Designing a minibinder against AP complex subunit sigma

This site on AP complex subunit sigma posed a problem of mixed chemistry. Exposed hydrophobic side chains lay beside acidic and basic ones, so a binder had to cover a greasy patch while finding partners for the polar groups around it. All structures and binding outcomes described here were computed rather than measured.

The target sequence was: MIRAILIFNNHGKPRLSKFYEHYSEDTEQQIIRETFHLVSKRDENVCNFLEGGMLIGGSDYKLIYRHYATLYFVFCVDSSESELGILDLIQVFVETLDKCFENVCELDLIFHVDKVHNILAEMVMGGMVLETNMNEIIMQVDAQNKMEKSETLLFHRPNTSPKSATIESLTSSKFDMQ

The starting design, a three-helix minibinder of 63 residues, was: PVEITEEEEEMYEMYIELYRLFKRIRRSGDPGNPIFAKRLDKLLLKFADRNYEKFREYIRRRR

Predicted starting complex, target first:
């Protein structure tokens, strides 16, 4: 099961934290700091996983992560999760963010953290992976948005034109202005 | 509860408008402003980090 999901930048500033276990607020902040120190000290050419820190699981948990330009995406998981499976899940999550925010950047996570949590909730519930298909995730997020609008909105939606779905590649530059 | 002054609210509204303009540039993909866009991105991130908790609370209340 997934025990926590953490996003922070190259300076350790948090952008999102989701804990699937109960911790005090002070302990959550200490776990975030510990996790940043553990992942940020590794050579970028070394493997994308390591044992959990003193505050989150130790040897019973793994920290599985990807580094995308300015952001670290870290999943803390137990032994029931495959490393390659979680690495693929991180990639799907970033691809979904990029589709939803149309050329995603770090500021999108700051300004729209609730939407990021909604996307994550369609992928993971209570630490269990629910969905790994990007199109299904987007469809469920769009269905949730329509339900919220139908409860509060009486006006027609603006005309929408289809955009090209061509994606050249998802690279470490997704959260950079290169 | 976090106290947010009227002066801070005006500053946060200007910051939100700057973010909207930045996203318009980013979505356009116009290569004519890559240096400007990169500098603006860094400045907007610096601003967000100065008062992160207050700004996040303002965004939450604004919705």
């Amino acid at each position: 099961m997934i025990r926590a999901i953490l996003i922070f930048n190259n300076h350790g500033k948090p952008r999102l934290s989701k804990f699937y276990e109960h911790y005090s607020e002070d302990t959550e902040q200490q776990i975030i700091r510990e996790t940043f120190h553990l992942v940020s000290k590794r050579d970028e050419n070394v493997c994308n996983f390591l044992e959990g820190g003193m505050l989150i699981g130790g040897s019973d948990y793994k920290l599985i992560y990807r580094h995308y330009a300015t952001l670290y995406f870290v999943f803390c998981v137990d032994s029931s999760e495959s490393e390659l499976g979680i690495l693929d899940l991180i990639q799907v999550f970033v691809e979904t963010l990029d589709k939803c925010f149309e050329n995603v950047c770090e500021l999108d996570l700051i300004f729209h953290v609730d939407k990021v949590h909604n996307i994550l909730a369609e992928m993971v519930m209570g630490g269990m992976v629910l969905e790994t298909n990007m199109n299904e995730i987007i469809m469920q997020v769009d269905a949730q948005n329509k339900m919220e609008k139908s409860e509060t909105l009486l006006f027609h939606r603006p005309n929408t034109s289809p955009k090209s779905a061509t994606i050249e590649s998802l690279t470490s530059s997704k959260f950079d202005m290169q | 509860p976090v106290e947010i002054t009227e002066e801070e609210e005006e500053m946060y509204e200007m910051y939100i408008e700057l973010y909207r303009l930045f996203k318009r540039i980013r979505r356009s993909g116009d290569p004519g402003n890559p240096i400007f866009a990169k500098r603006l991105d860094k400045l907007l991130l610096k601003f967000a980090d100065r008062n992160y908790e207050k700004f996040r609370e303002y965004i939450r209340r604004r919705r």

Helix 1 of the binder ran along the target from E102 to H112, helix 2 faced target L107, I110 and R15, and helix 3 lay against target I110, F111 and V113. Each variant was made from the best design so far, and its edits were carried forward only if predicted binding improved.

The first variant combined F55Y and I59V, and in terms of predicted binding it was a step backward from the start. On helix 3, binder F55 had rested against target I110 and F111, and binder I59 against F111. The variant could not be placed reliably on the target. An added hydroxyl or a shorter side chain may have spoiled this hydrophobic contact, but the two effects could not be separated.

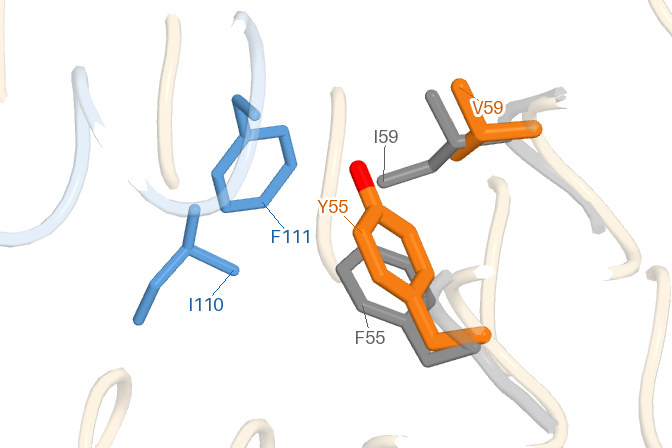
F55Y and I59V are laid onto the earlier pose beside target I110 and F111, with old side chains gray, new ones orange and target residues blue. Dashes in these pictures mark polar contacts in a single prediction; some don't hold up in repeat predictions, and the text doesn't count them.

The predicted affinity conferred by A48D with R63N roughly equaled that of the start. On helix 2, the aspartate kept alanine's contact with target I110 and added a salt bridge to target R15. At the binder's tail, asparagine made a hydrogen bond to target D114, which arginine had only grazed. The cost of taking polar groups out of water may have canceled these gains.

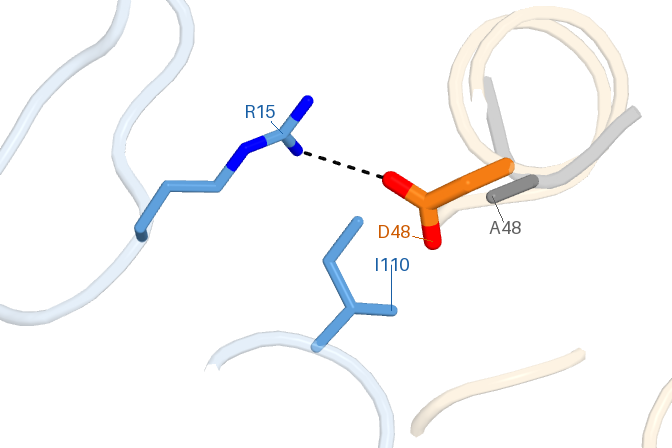
A48D is shown with target R15 and I110, the old binder laid onto the new pose.

When the binder underwent Y52P, its complex was predicted to form far more readily. On helix 3, the tyrosine had touched target I110 and hydrogen-bonded to the backbone of target P14. Proline made no lasting contact, and binder Y15 also lost its packing against target F111, so the contacts did not explain the gain. Perhaps proline's rigid backbone helped to position helix 3. The edit was carried forward.

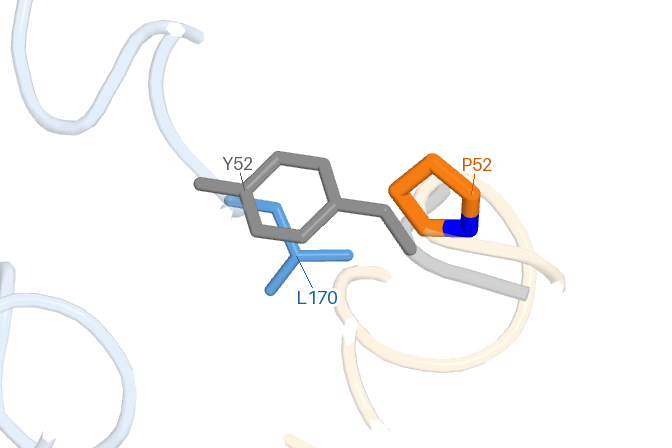
Y52P is shown with target L170, the old binder laid onto the new pose.

Put simply, Y19W was expected to make the binder stick far less tightly. From helix 1, Y19 had nestled among target L107, D108, F111 and H112, with hydrogen bonds to D108 and H112. The tryptophan variant had no dependable bound structure. Its larger ring, lacking the hydroxyl, probably suited neither the space nor the polar partners.

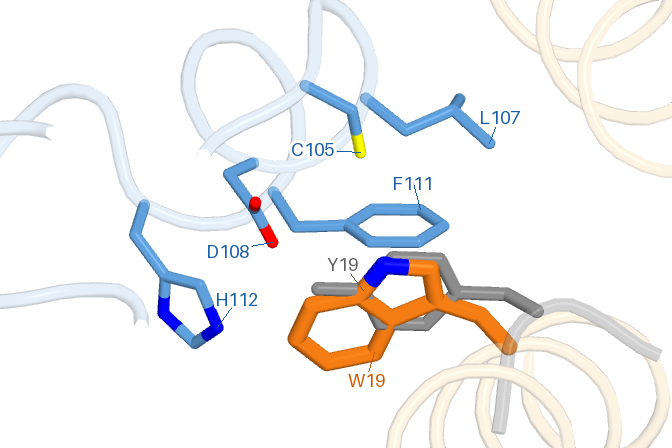
Y19W is shown among target C105, L107, D108, F111 and H112.

In terms of computed binding, K38N with P52M was a large step backward. Binder K38, on helix 2, had leaned on target Q178, while P52 had no steady partner. How the variant would sit was uncertain. Losing the helpful proline was a plausible cause, although the paired edits left that unproven.

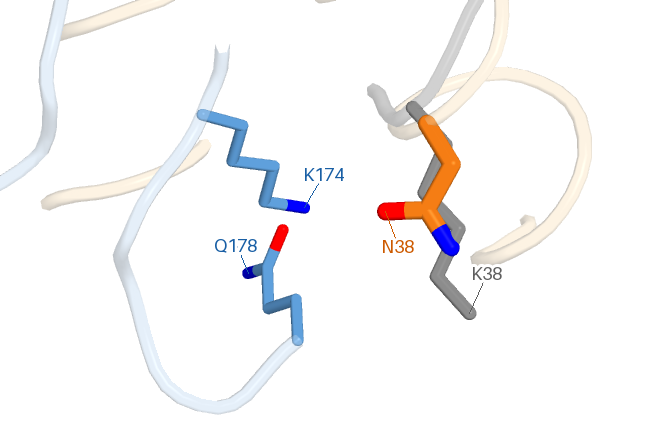
K38N is laid onto the earlier pose near target K174 and Q178.

The modelled affinity conferred by D41N exceeded that of the best design so far. This helix 2 position only brushed target L107 both before and after, so contacts offered no explanation. Removing a negative charge may have eased the approach to a surface bearing target E106 and D108. D41N was kept alongside Y52P.

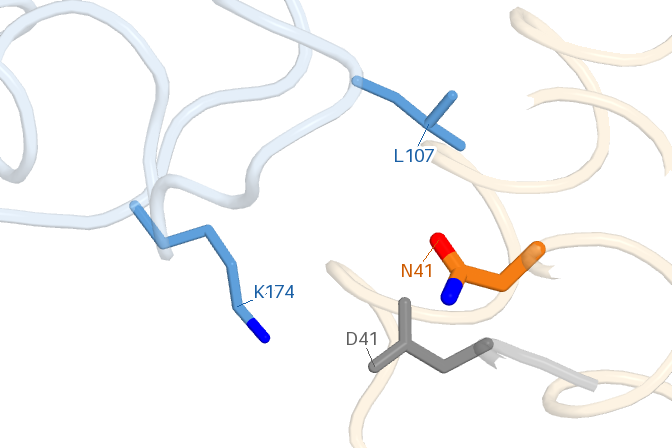
D41N is shown with target L107 and K174.

With F55E and R63K, the complex was predicted to form far less readily. Glutamate scarcely reached target I110 and F111, which phenylalanine had covered, while the lysine skimmed target D114 from a position that had lacked a steady contact. The binder shifted: its Y15 gained packing against target F111 as its I16 lost it, and its Y19 stopped packing against target D108. A charge facing the hydrophobic patch was the likelier culprit, though it was not tested alone.

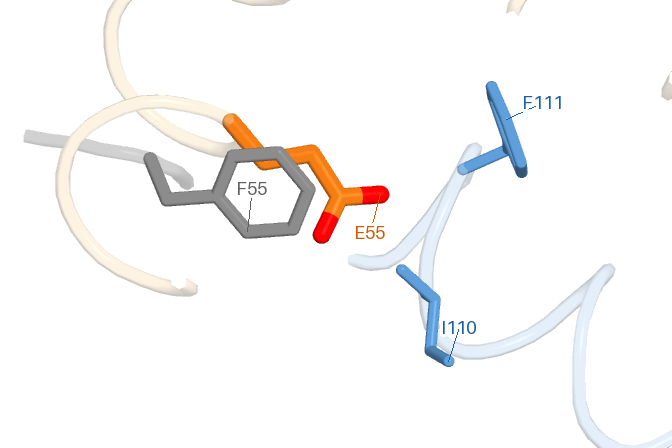
F55E is shown beside target I110 and F111.

D49R was expected to make the binder hold on much less tightly. On helix 2, the aspartate had lain against target K13 and formed a salt bridge with target R15. No trustworthy arrangement emerged with arginine, which presumably replaced attraction with repulsion at this basic spot.

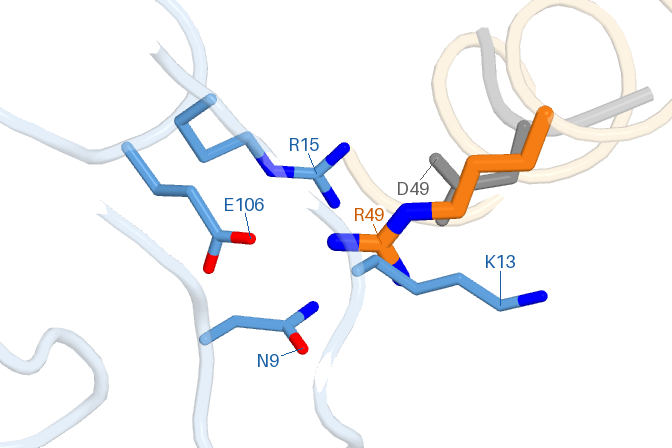
D49R is laid onto the earlier pose near target N9, K13, R15 and E106.

For predicted binding, Y19I was a large setback. Isoleucine still touched target L107 and F111 but gave up tyrosine's packing and hydrogen bonds with target D108 and H112. The binder moved, gaining contacts through its Y15, A48 and R56 and losing others through its I16, F22 and K23. Taken with Y19W, this suggested that hydrophobic bulk could not replace a ring carrying a well-placed hydroxyl.

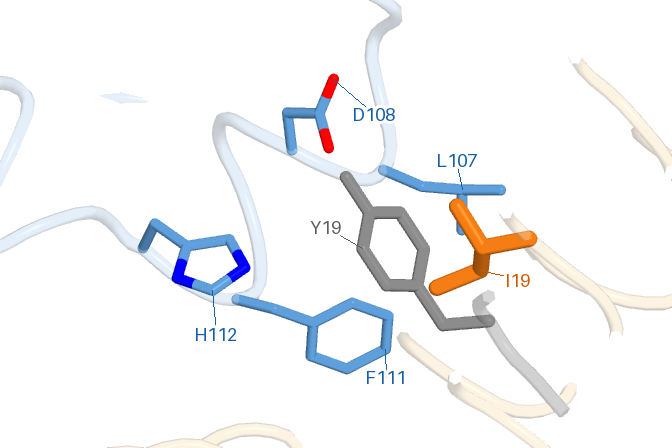
Y19I is shown among target L107, D108, F111 and H112.

The computed affinity conferred by L44K trailed far behind that of the best design so far. The helix 2 leucine had sat against target L107, and the lysine variant could not be positioned with confidence. Burying a charge against that nonpolar side chain was probably too costly.

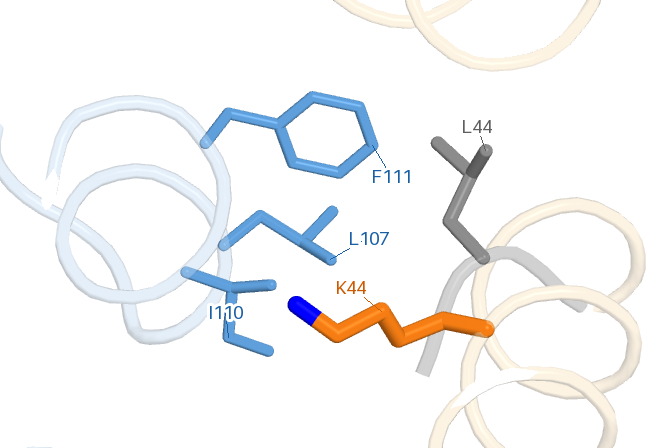
L44K is laid onto the earlier pose near target L107, I110 and F111.

When the binder underwent Y15L and I59L, its complex was predicted to form more readily. On helix 1, leucine packed against target F111, which tyrosine had hardly reached, and on helix 3 the other leucine preserved isoleucine's contact with the same ring. The pair may have enclosed F111 more snugly, although neither edit could be credited alone. Both joined Y52P and D41N in the best design so far.

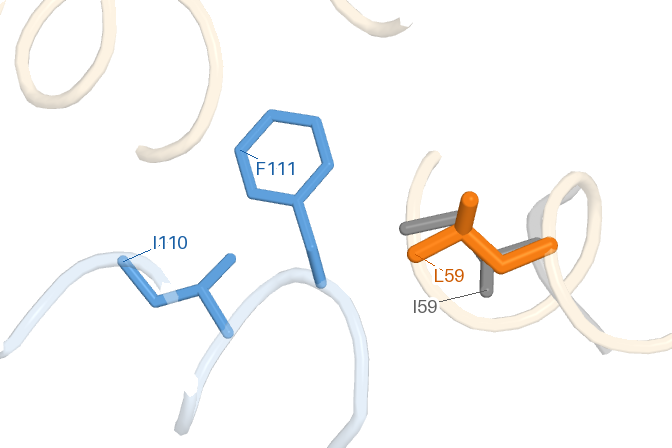
I59L is shown beside target I110 and F111.

In short, K38R was expected to leave the binder sticking about as before. Lysine had packed against target Q178 and hydrogen-bonded to its backbone, whereas arginine only grazed target M177 and Q178. Binder K42 picked up contact with Q178, perhaps compensating, while binder F22 lost touch with target C105.

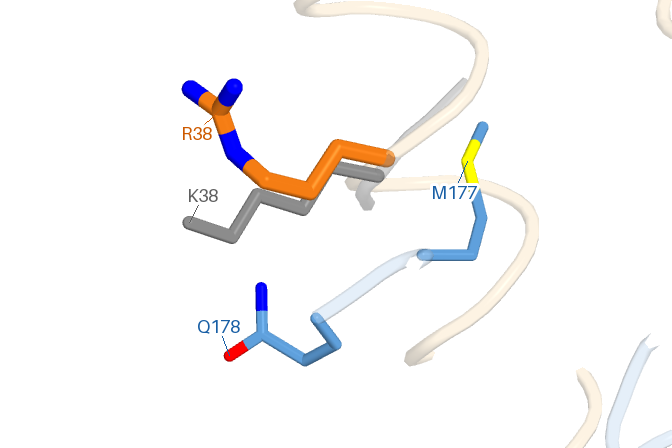
K38R is shown with target M177 and Q178.

In terms of modelled binding, L44I was neither a gain nor a loss. Isoleucine retained leucine's contact with target L107 and also reached target F111, while the backbone of binder R26 gained a hydrogen bond to target N103. Set against L44K, this suggested that nonpolar character mattered more here than exact branching.

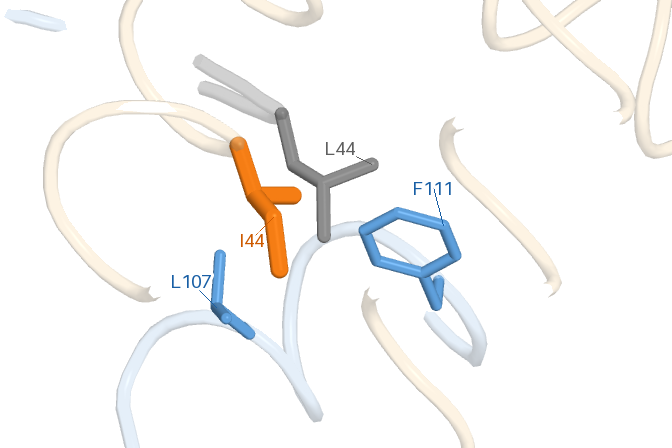
L44I is shown beside target L107 and F111.

The predicted affinity conferred by Y12F with R56Q about matched that of the best design so far. Position 12, on helix 1, had no lasting target contact with either ring. On helix 3, glutamine traded arginine's packing against target V113 for a hydrogen bond to the backbone of target I110, possibly an even exchange.

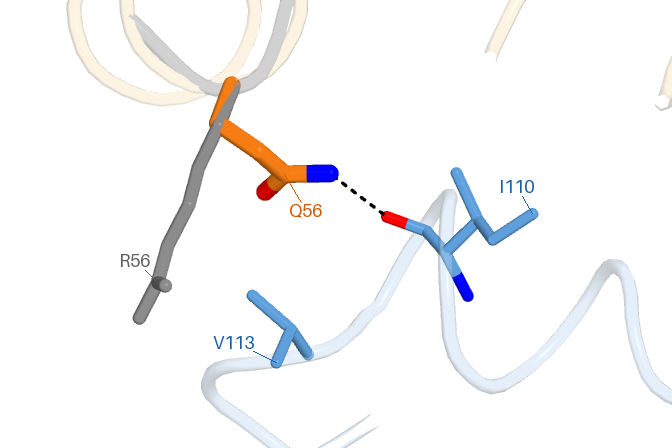
R56Q is shown with target I110 and V113, the old binder laid onto the new pose.

After L15M, the complex was predicted to form about as readily. Methionine lay against target F111 as leucine had, and the backbone of binder R26 gained a hydrogen bond to target N103. Either nonpolar chain seemed able to cover this part of the ring.

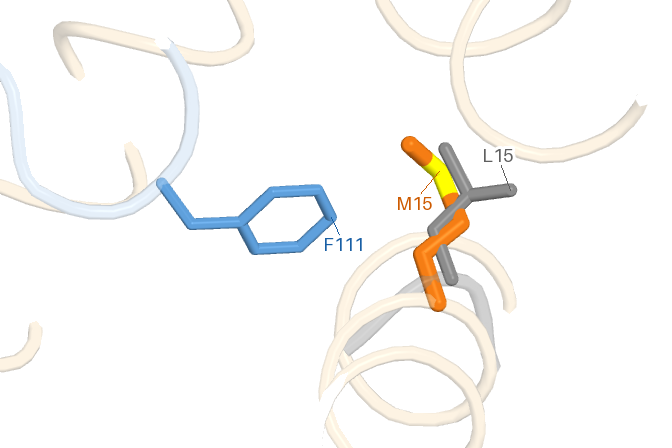
L15M is shown beside target F111.

Put simply, A48K was expected to loosen the binder's grip greatly. The helix 2 alanine had made only glancing contact with target I110, and the lysine variant gave no reliable bound structure. Since aspartate had been tolerated here in an earlier paired variant, lysine's length or its positive charge near target K13 and R15 was the probable trouble.

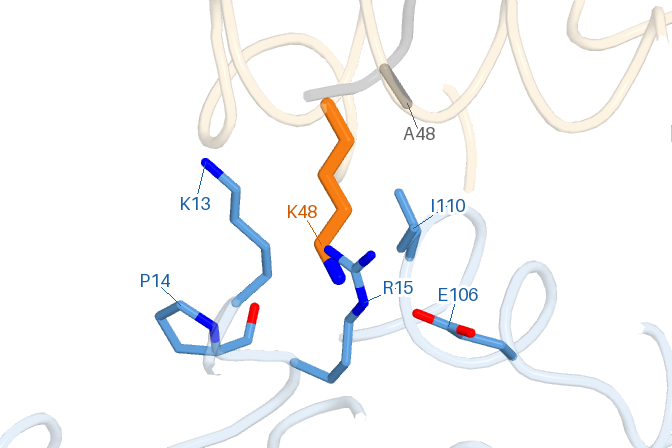
A48K is laid onto the earlier pose near target K13, P14, R15, E106 and I110.

For computed binding, K38M was neither an advance nor a retreat. Methionine gave up lysine's packing and hydrogen bond with target Q178 and merely brushed target M177. As with K38R, the result implied that those contacts contributed little.

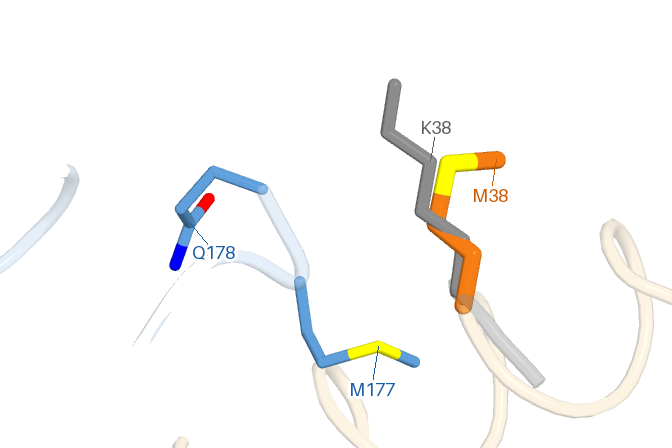
K38M is shown with target M177 and Q178.

The best design overall carried Y15L, D41N, Y52P and I59L. It was predicted to bind far better than the start, and its interface was modelled with confidence.

Its sequence was: PVEITEEEEEMYEMLIELYRLFKRIRRSGDPGNPIFAKRLNKLLLKFADRNPEKFREYLRRRR

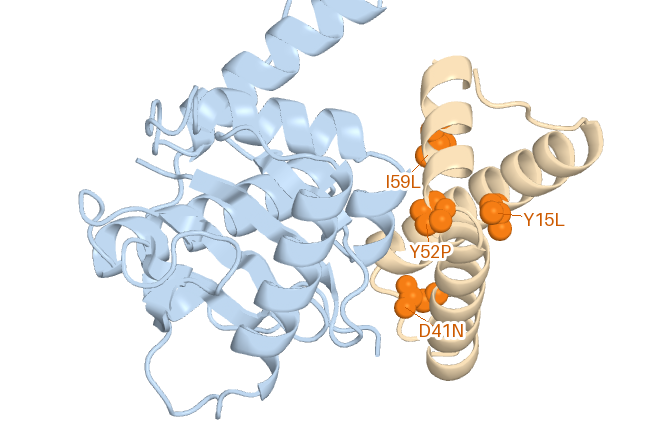
The whole final complex is shown with the target pale blue, the binder pale orange and the side chains that differ from the start as orange spheres.

Taken together, the predictions favored a nonpolar cover over target L107, I110 and F111, supplied by binder L15, I16, F22, L44, L45, F55 and L59. Methionine served about as well at binder position 15, as did isoleucine at 44. They also favored tyrosine at binder position 19, bonded to target D108 and H112, and aspartate at 49, paired with target R15. Binder K23, R26 and R27 made further polar contacts, although no edit tested them. Proline at binder position 52 and asparagine at 41 were preferred for reasons the contacts left unclear, while position 38 accepted arginine or methionine. The changes to avoid in the binder, according to the predictions, were replacing Y19, putting a positive charge at 48 or 49, placing lysine at 44 and, on the weaker evidence of paired edits, making position 55 more polar or giving up P52.